# Reshaping an antibody interface against a bacterial cofactor biosynthesis protein

The starting design is an antibody Fv that sits against several strands and neighbouring loops of a bacterial dinitrogenase iron-molybdenum cofactor biosynthesis domain-containing protein. All structures here are computer models, and all effects on binding are predicted from them, not measured.

Target sequence: MKVAIPIFGPRVSPRFDYAPGLLLFKLEDGKVVESEKFSLQAWDRLQRMQKLHDLGVQTLICGGIDGHSARILSDSGIRVIAWVAGEAEEAMRCFLRGKLRPGVELCPRCRRGQRRGRRFPWE

Starting design: VH: QVQLKESGPGLVAPSQSLSITCTVSGLSLTDYEFNWVRQPPGKGLEWLGMIFLELVKQYNSTLKSRLSISKDNSKSQIFLKMNSLQTIDDARYYCVRSDMELAAFDYWGQGTLVTVSA VL: QAVVTQESALTTSPGETVTLTCRSSTGAVTEKHDPNWVQEKPDHLFTGLIGATNKRLPGVPARFSGSLIGDKAALTITGAQTEDEAIYFCALNYNSLWVFGGGTKLTVL

Computed backbone of the complex, before any changes:
């Protein structure tokens, strides 16, 4: 199974359509057996969705995503777990434990030093 | 301020394994990706692979079966292991940081020379 | 595997503008290849110059610029200086894998 996470640095990107990077994890028997990192900086929204299809992505773990993009991905057979906030590897660990849900905020470190409830400038 | 320093064995017998340590100072490893690059004597550069975070590793496709990259964040160290060395593996081996936003090889170590001889 | 090709050597003079090119065996170089430029000076001194096609790294002199020209990535040095005599490597990204060019030896006379 292939799981993709759009990233901004070490974190799940707050915006799917502006994520500068993408992590791809290949899972076998509930374990990560391969991983890759892709640059997305030169890619528009449609190219990003085509990339996910071409990579054979089956599950997308992301932050904010517009309803149109989410529908296109779901119609193409990609499971979308959206509005995830926190560190990308913690999101992946949560997913492996079967505990990752849409809208979950994962990372106590990611809240360190913050003053208010909002963590993402687009909210 | 940011410094990358490679430490390796210098001389390796054929068919043996290579281990090189990159010691990083002036930053935390967690926010950056690190690469291994080699330069055979009198030749160009060859990208070997990278590590990002704990789980994300990528390798040169022709060398993948012989390479292992790992790190220890608490010691600020990044490791390269290469198995089954032959004389074609003679090179200067570099630890290189990538800037994630610029997709650029921004900080280079001085490199460590590895010679494979009988 | 993709092959990245650069001029083996170029000669320029102080004050001149020189352009180095970087070609991919797979077709046109685009921004999706994240064209990257690195300088090597004597005693194995490597310095990053340009990433993501045209983005100068901090501390890199403004005379260095990156672009796409036709089907190639390009590094332009506007007003070359004697200290710019070096070997220049480009690197292109192919689906997360990096390939370096053979390097261009720039002589400034």

Numbering runs sequentially along each chain, without an antibody numbering scheme. Antibody residues are marked heavy or light, and all others belong to the target.

CDR-H2 supplies much of the interface. Heavy Phe52, Leu55 and Val56 cover a hydrophobic patch of target Ile7, Leu23 and Phe25, and the loop makes backbone hydrogen bonds to Ser35 and Glu89. Heavy Glu33 forms a salt bridge with target Lys37, while the light chain meets target Phe38, Ser39, Gln41, Trp43 and Lys51.

## Heavy methionine 100 to glutamine and glutamate 101 to tyrosine

What happens when these CDR-H3 neighbours become an amide and an aromatic?

Result: Predicted binding is stronger, and this design becomes the parent, the base for further replacements. Heavy Met100 only grazes target Gly9 and Gln41, whereas glutamine rests against Lys37. Tyrosine keeps the glutamate's backbone hydrogen bond to Gln41, packs against Phe8 and Pro20, and bonds to the Gly9 backbone. This broader contact plausibly outweighs a lost hydrogen bond from light Lys55 to target Gln41, though neither replacement can be credited alone.

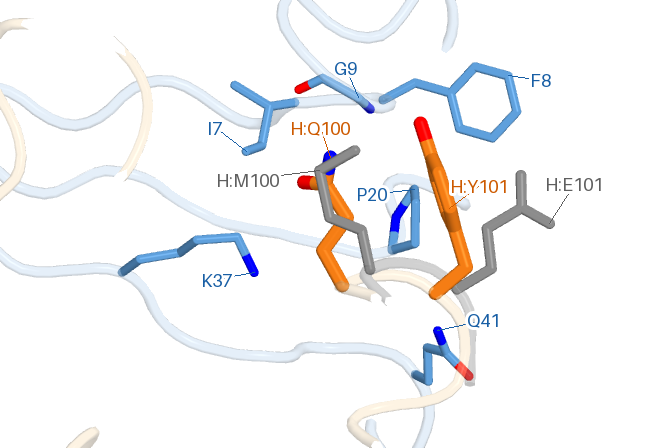
Heavy methionine 100 to glutamine and glutamate 101 to tyrosine near target Phe8, Gly9, Pro20, Lys37 and Gln41, with old side chains gray, new ones orange and target residues blue. These views use one predicted model apiece and draw its polar contacts as dashes; the text follows the consensus of the predictions, so the two can differ.

## Light serine 96 to arginine

How does a long, positive side chain fare here in CDR-L3?

Result: Predicted affinity falls, so the parent stays. Serine lies against target Phe38, but arginine merely brushes Glu36. The heavy Lys64 salt bridge to target Glu34 and the light Asn95 hydrogen bond to target Lys51 also disappear, suggesting that arginine unsettles its surroundings.

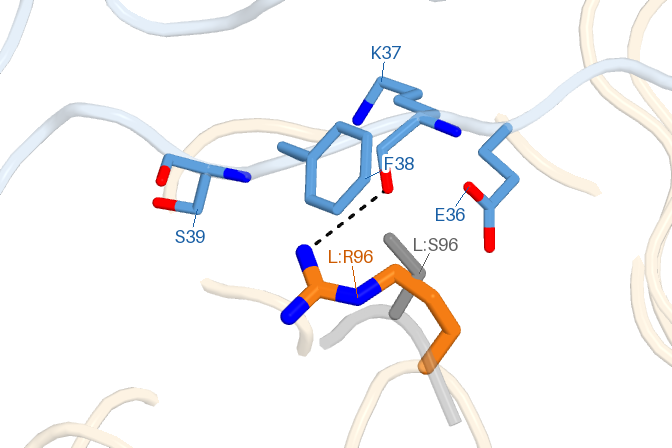
Light serine 96 to arginine beside target Glu36 and Phe38.

## Heavy glutamine 100 to leucine and light serine 96 to tyrosine

What follows from making both CDR-H3 and CDR-L3 more hydrophobic?

Result: The design comes out far behind in the prediction and is dropped. In the parent, the glutamine contacts target Lys37 and the serine contacts Phe38. The variant cannot be placed reliably on the target, so no new contacts explain the loss.

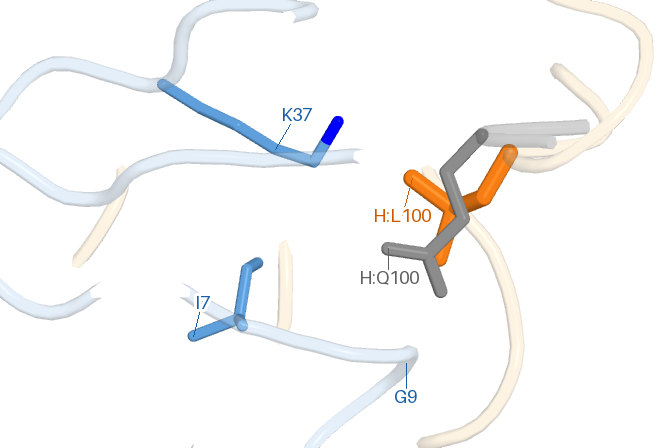
Heavy glutamine 100 to leucine, laid onto the parent's pose, near target Ile7, Gly9 and Lys37.

## Heavy glutamate 33 to aspartate and valine 56 to tyrosine

How does a shorter acid in CDR-H1 combine with a ring in CDR-H2?

Result: This design is predicted to bind worse, and neither replacement is kept. Aspartate preserves the salt bridge to target Lys37. Tyrosine retains valine's contact with Leu23 but leaves Phe25 for Ser35, Glu36 and Lys37, and heavy Lys57 loses its backbone bond to target Ser35. The ring may fit the patch poorly, though this pair does not isolate it.

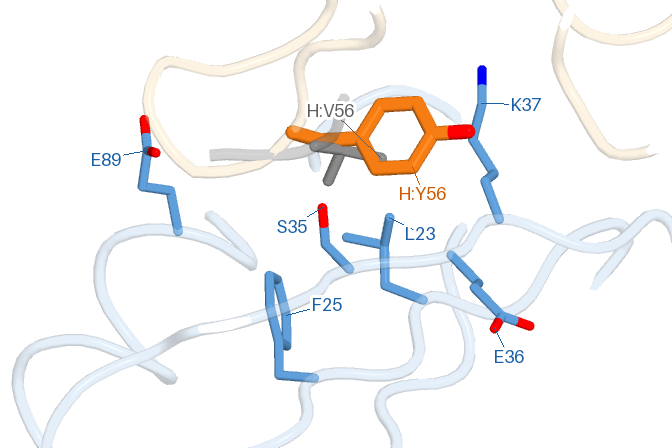
Heavy valine 56 to tyrosine among target Leu23, Phe25, Ser35, Glu36 and Lys37.

## Heavy phenylalanine 52 to asparagine and leucine 53 to phenylalanine

What if the aromatic ring moves one place along CDR-H2?

Result: Predicted binding is much weaker, and the parent stands. Heavy Phe52 normally covers target Ile7, Leu23 and Lys37, while heavy Leu53 meets target Pro10 and Glu89. Small, polar asparagine is an unlikely substitute on that surface, but with two replacements and no dependable model of the complex, the cause remains uncertain.

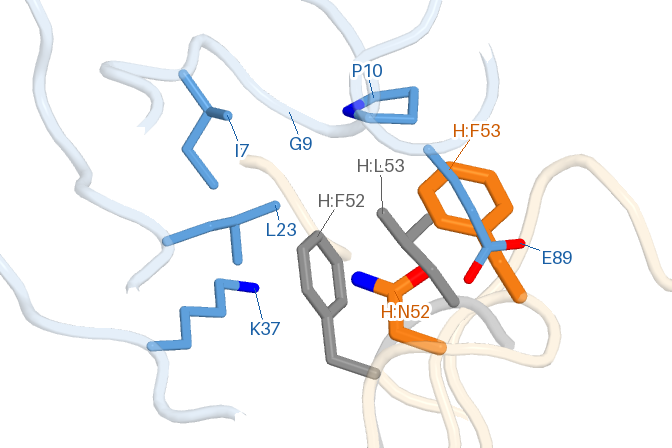
Heavy phenylalanine 52 to asparagine and leucine 53 to phenylalanine near target Ile7, Pro10, Leu23, Lys37 and Glu89.

## Heavy valine 56 to leucine and light asparagine 95 to aspartate

What do an extra carbon in CDR-H2 and a negative charge in CDR-L3 do?

Result: The pair is expected to reduce affinity and is set aside. Aspartate turns a hydrogen bond with target Lys51 into a salt bridge. Leucine, like tyrosine before it, trades Phe25 for Ser35, Glu36 and Lys37. That repeated shift hints that compact valine fits best, although both alternatives come with a second replacement.

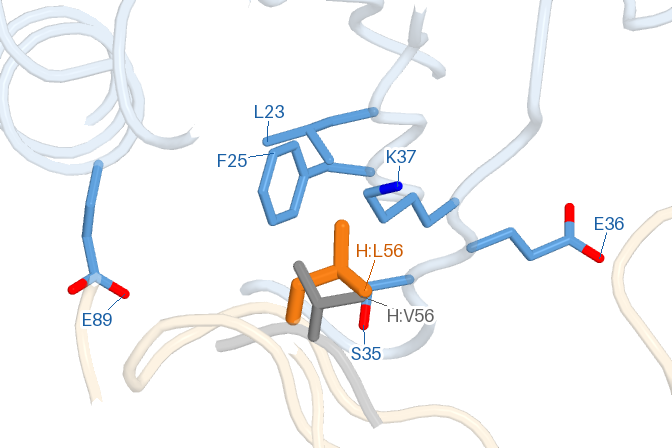
Heavy valine 56 to leucine near target Leu23, Phe25, Ser35, Glu36 and Lys37.

## Heavy glutamate 54 to glycine and leucine 55 to tyrosine

How does CDR-H2 respond to a flexible residue beside an aromatic one?

Result: Predicted affinity falls sharply, and the parent is retained. Both original residues make backbone hydrogen bonds to target Glu89, and the leucine also bonds to Ser35 and leans on Phe25. Glycine might loosen this arrangement, but the variant's placement is too uncertain to tell.

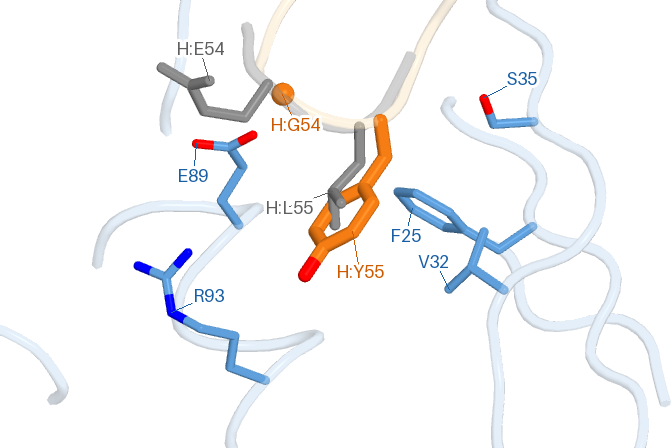
Heavy glutamate 54 to glycine and leucine 55 to tyrosine near target Phe25, Ser35 and Glu89.

## Heavy alanine 103 to valine

Does a modestly larger side chain matter at this CDR-H3 position?

Result: The design comes out ahead in the prediction and becomes the parent. Alanine has no consistent contact with the target, whereas valine reaches Ser39. Its extra methyl groups probably fill spare room. Heavy Glu33 loses its packing against target Lys37 but keeps the salt bridge.

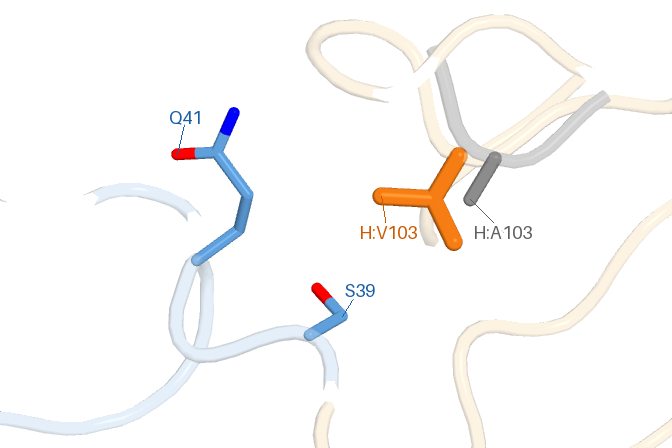
Heavy alanine 103 to valine beside target Ser39 and Gln41.

## Heavy leucine 55 to isoleucine

What if this CDR-H2 side chain branches closer to the backbone?

Result: Predicted binding is about the same, so leucine stays. Isoleucine still lies against target Phe25 and Glu89 and keeps the backbone bond to Ser35, though not the one to Glu89. The preserved packing may be enough.

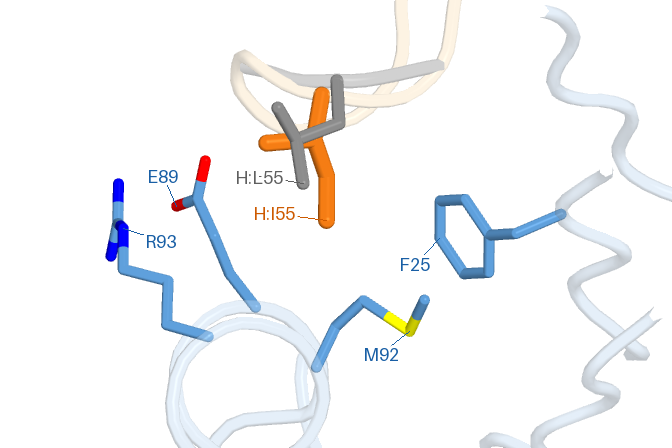
Heavy leucine 55 to isoleucine near target Phe25 and Glu89.

## Heavy glutamate 33 to aspartate

What does the shorter CDR-H1 acid do on its own?

Result: Predicted affinity holds level, and the parent is unchanged. Either acid pairs with target Lys37, and aspartate also packs against it, so charge seems to matter more than length. This points to heavy Tyr56 as the likelier cause of the earlier pair's loss.

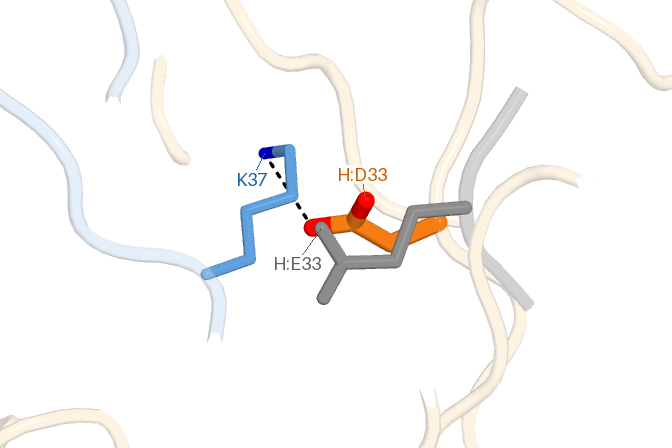
Heavy glutamate 33 to aspartate beside target Lys37.

## Heavy lysine 57 to serine

What happens when a long, charged CDR-H2 residue becomes small and neutral?

Result: The prediction is roughly a tie, and lysine remains. Both residues make a backbone hydrogen bond to target Ser35, which probably explains why the side chain can change. Elsewhere, heavy Asp31 gains contact with target Pro10, while heavy Gln100 loses a bond to the target's Gly9 backbone.

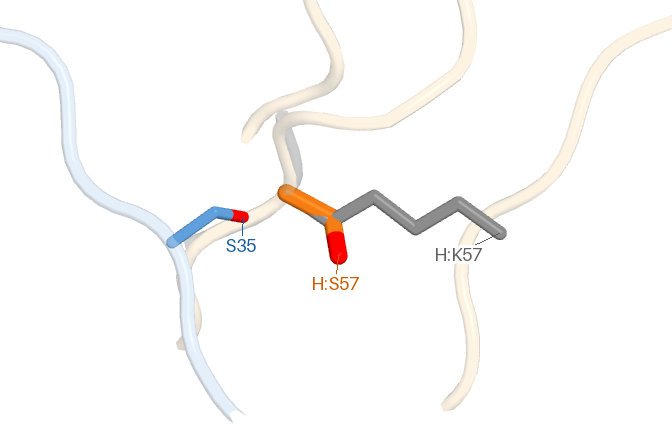
Heavy lysine 57 to serine beside target Ser35.

## Heavy leucine 55 to proline and light serine 96 to aspartate

How does a rigid residue in CDR-H2 fare alongside an acid in CDR-L3?

Result: The design is predicted to bind far worse and is discarded. In the parent, these positions touch target Phe25 and Phe38, respectively, but the variant yields no trustworthy arrangement. Proline lacks a backbone NH and could disrupt the bonding to Ser35 and Glu89, though the aspartate may contribute too.

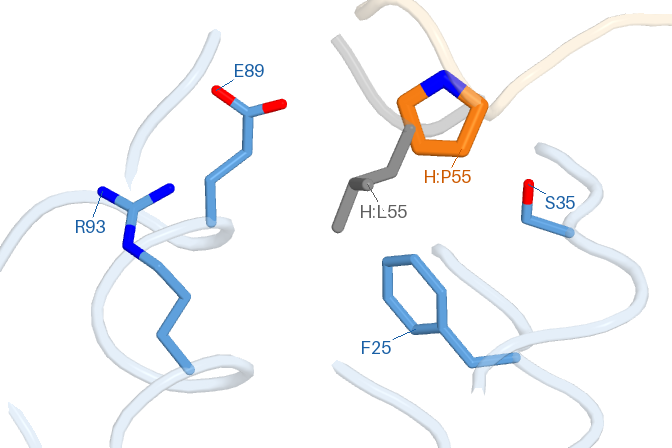
Heavy leucine 55 to proline near target Phe25, Ser35 and Glu89.

## Heavy leucine 102 to proline and light aspartate 34 to leucine

What about proline in CDR-H3, with a hydrophobic residue in CDR-L1?

Result: Predicted affinity rises, making this the new parent. Light Leu34 settles against target Ser39, which the aspartate only skims. Proline lightly touches Gln41, where heavy Leu102 has no stable contact. Light Asn95 gains packing against target Phe38, heavy Tyr101 swaps its backbone bond to target Gln41 for packing, and heavy Val103 leaves target Ser39. Removing a charge from the interface or stiffening the loop could each help, and the two cannot be separated here.

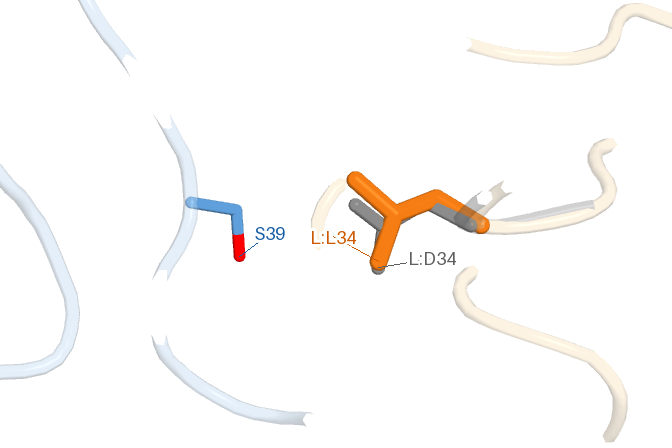
Light aspartate 34 to leucine beside target Ser39.

## Heavy tyrosine 101 to glutamate

What happens if this CDR-H3 position returns to its starting residue?

Result: Predicted binding hardly moves, and tyrosine is carried forward. The ring rests on target Gln41, while glutamate makes only glancing contact with Pro20 and Gln41. Tyrosine thus appears dispensable in this remodelled loop, whatever it contributes in the earlier one.

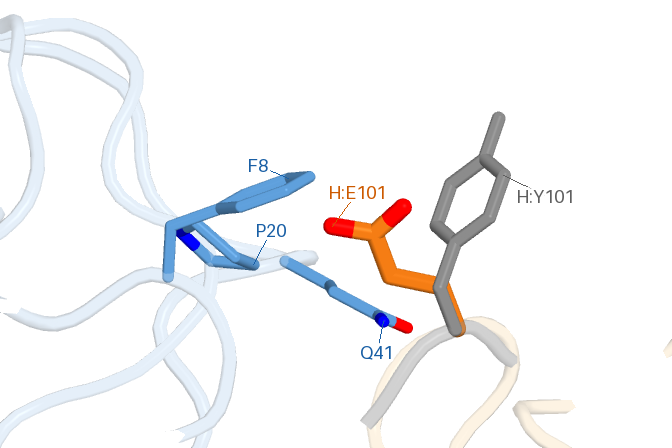
Heavy tyrosine 101 to glutamate near target Phe8, Pro20 and Gln41.

## Heavy lysine 57 to proline and glutamine 58 to lysine

How does CDR-H2 take a proline, with its positive charge moved one place along?

Result: These replacements are expected to reduce affinity greatly and are not kept. Heavy Lys58 forms a salt bridge with target Glu36, where glutamine makes a hydrogen bond. However, heavy positions 57 and 55 both lose their backbone bonds to target Ser35, and heavy Phe52 leaves target Leu23. Since serine is tolerated at heavy position 57, proline's effect on the backbone is the likely problem, though it is not tested alone.

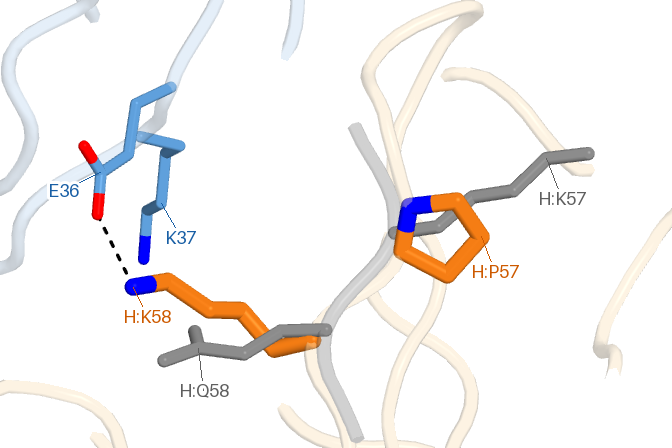
Heavy lysine 57 to proline and glutamine 58 to lysine near target Glu36 and Lys37, with the parent laid onto the new pose.

## Heavy glutamate 54 to aspartate

Does the length of this CDR-H2 acid matter?

Result: Predicted affinity is essentially unchanged, so glutamate stays. Aspartate keeps the backbone bond to target Glu89 and gains a salt bridge with Arg93, but also brings its negative charge near Glu89. Attraction and repulsion may cancel.

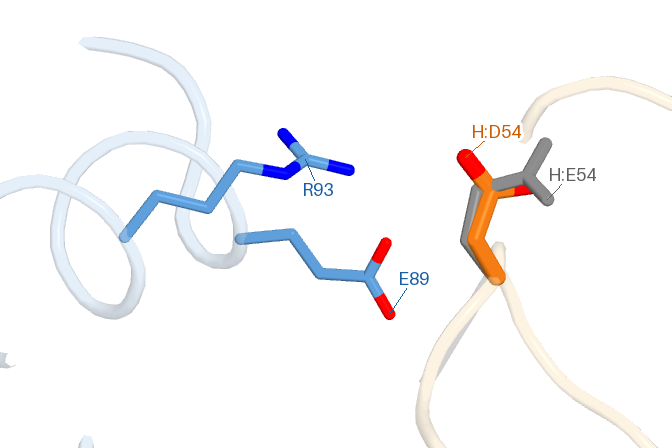
Heavy glutamate 54 to aspartate beside target Glu89 and Arg93.

## Heavy threonine 30 to isoleucine and leucine 55 to tryptophan

What does added hydrophobic bulk do in CDR-H1 and CDR-H2?

Result: The design is about level in the prediction and is not adopted. Isoleucine grazes target Pro10, Glu87 and Arg109, where threonine has no lasting contact. Tryptophan keeps leucine's contacts and adds Val32, Met92 and Arg93. Losses elsewhere, including the heavy Lys64 salt bridge and light Leu34 packing, may offset this. Because tryptophan fits, size alone is unlikely to explain the earlier loss involving heavy Tyr55.

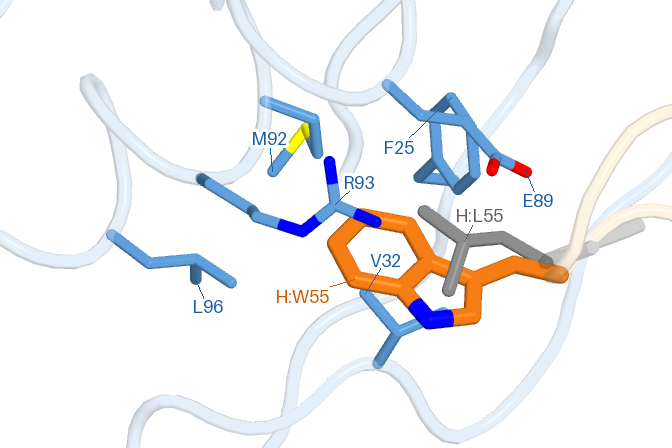
Heavy leucine 55 to tryptophan among target Phe25, Val32, Glu89, Met92 and Arg93.

## The final design and what the target favors

The best design carries heavy methionine 100 to glutamine, glutamate 101 to tyrosine, leucine 102 to proline and alanine 103 to valine, plus light aspartate 34 to leucine. It is predicted to bind far better than the start, and its interface is modelled with confidence.

Final design: VH: QVQLKESGPGLVAPSQSLSITCTVSGLSLTDYEFNWVRQPPGKGLEWLGMIFLELVKQYNSTLKSRLSISKDNSKSQIFLKMNSLQTIDDARYYCVRSDQYPVAFDYWGQGTLVTVSA VL: QAVVTQESALTTSPGETVTLTCRSSTGAVTEKHLPNWVQEKPDHLFTGLIGATNKRLPGVPARFSGSLIGDKAALTITGAQTEDEAIYFCALNYNSLWVFGGGTKLTVL

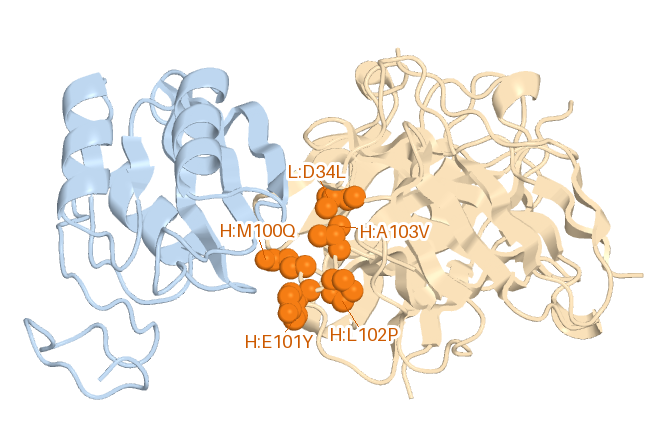
The whole final complex, with the target pale blue, the antibody pale orange and side chains that differ from the start as orange spheres.

The predictions favor a CDR-H2 that covers target Ile7, Leu23 and Phe25 and keeps its backbone bonds to Ser35. That suggests an aromatic at heavy 52, a sizeable hydrophobic residue at heavy 55 and compact valine at heavy 56. Either acid serves at heavy 33, opposite target Lys37, and at heavy 54.

The predicted gains come from CDR-H3 and CDR-L1, around target Lys37, Ser39 and Gln41. The favored combination is heavy Gln100, Pro102 and Val103 with light Leu34, while heavy 101 accepts tyrosine or glutamate. Light 96 appears best left as small serine against target Phe38. On the evidence of paired replacements, the predictions also argue against proline at heavy 55 or 57, and against gaining a salt bridge at the expense of CDR-H2 packing or backbone bonds.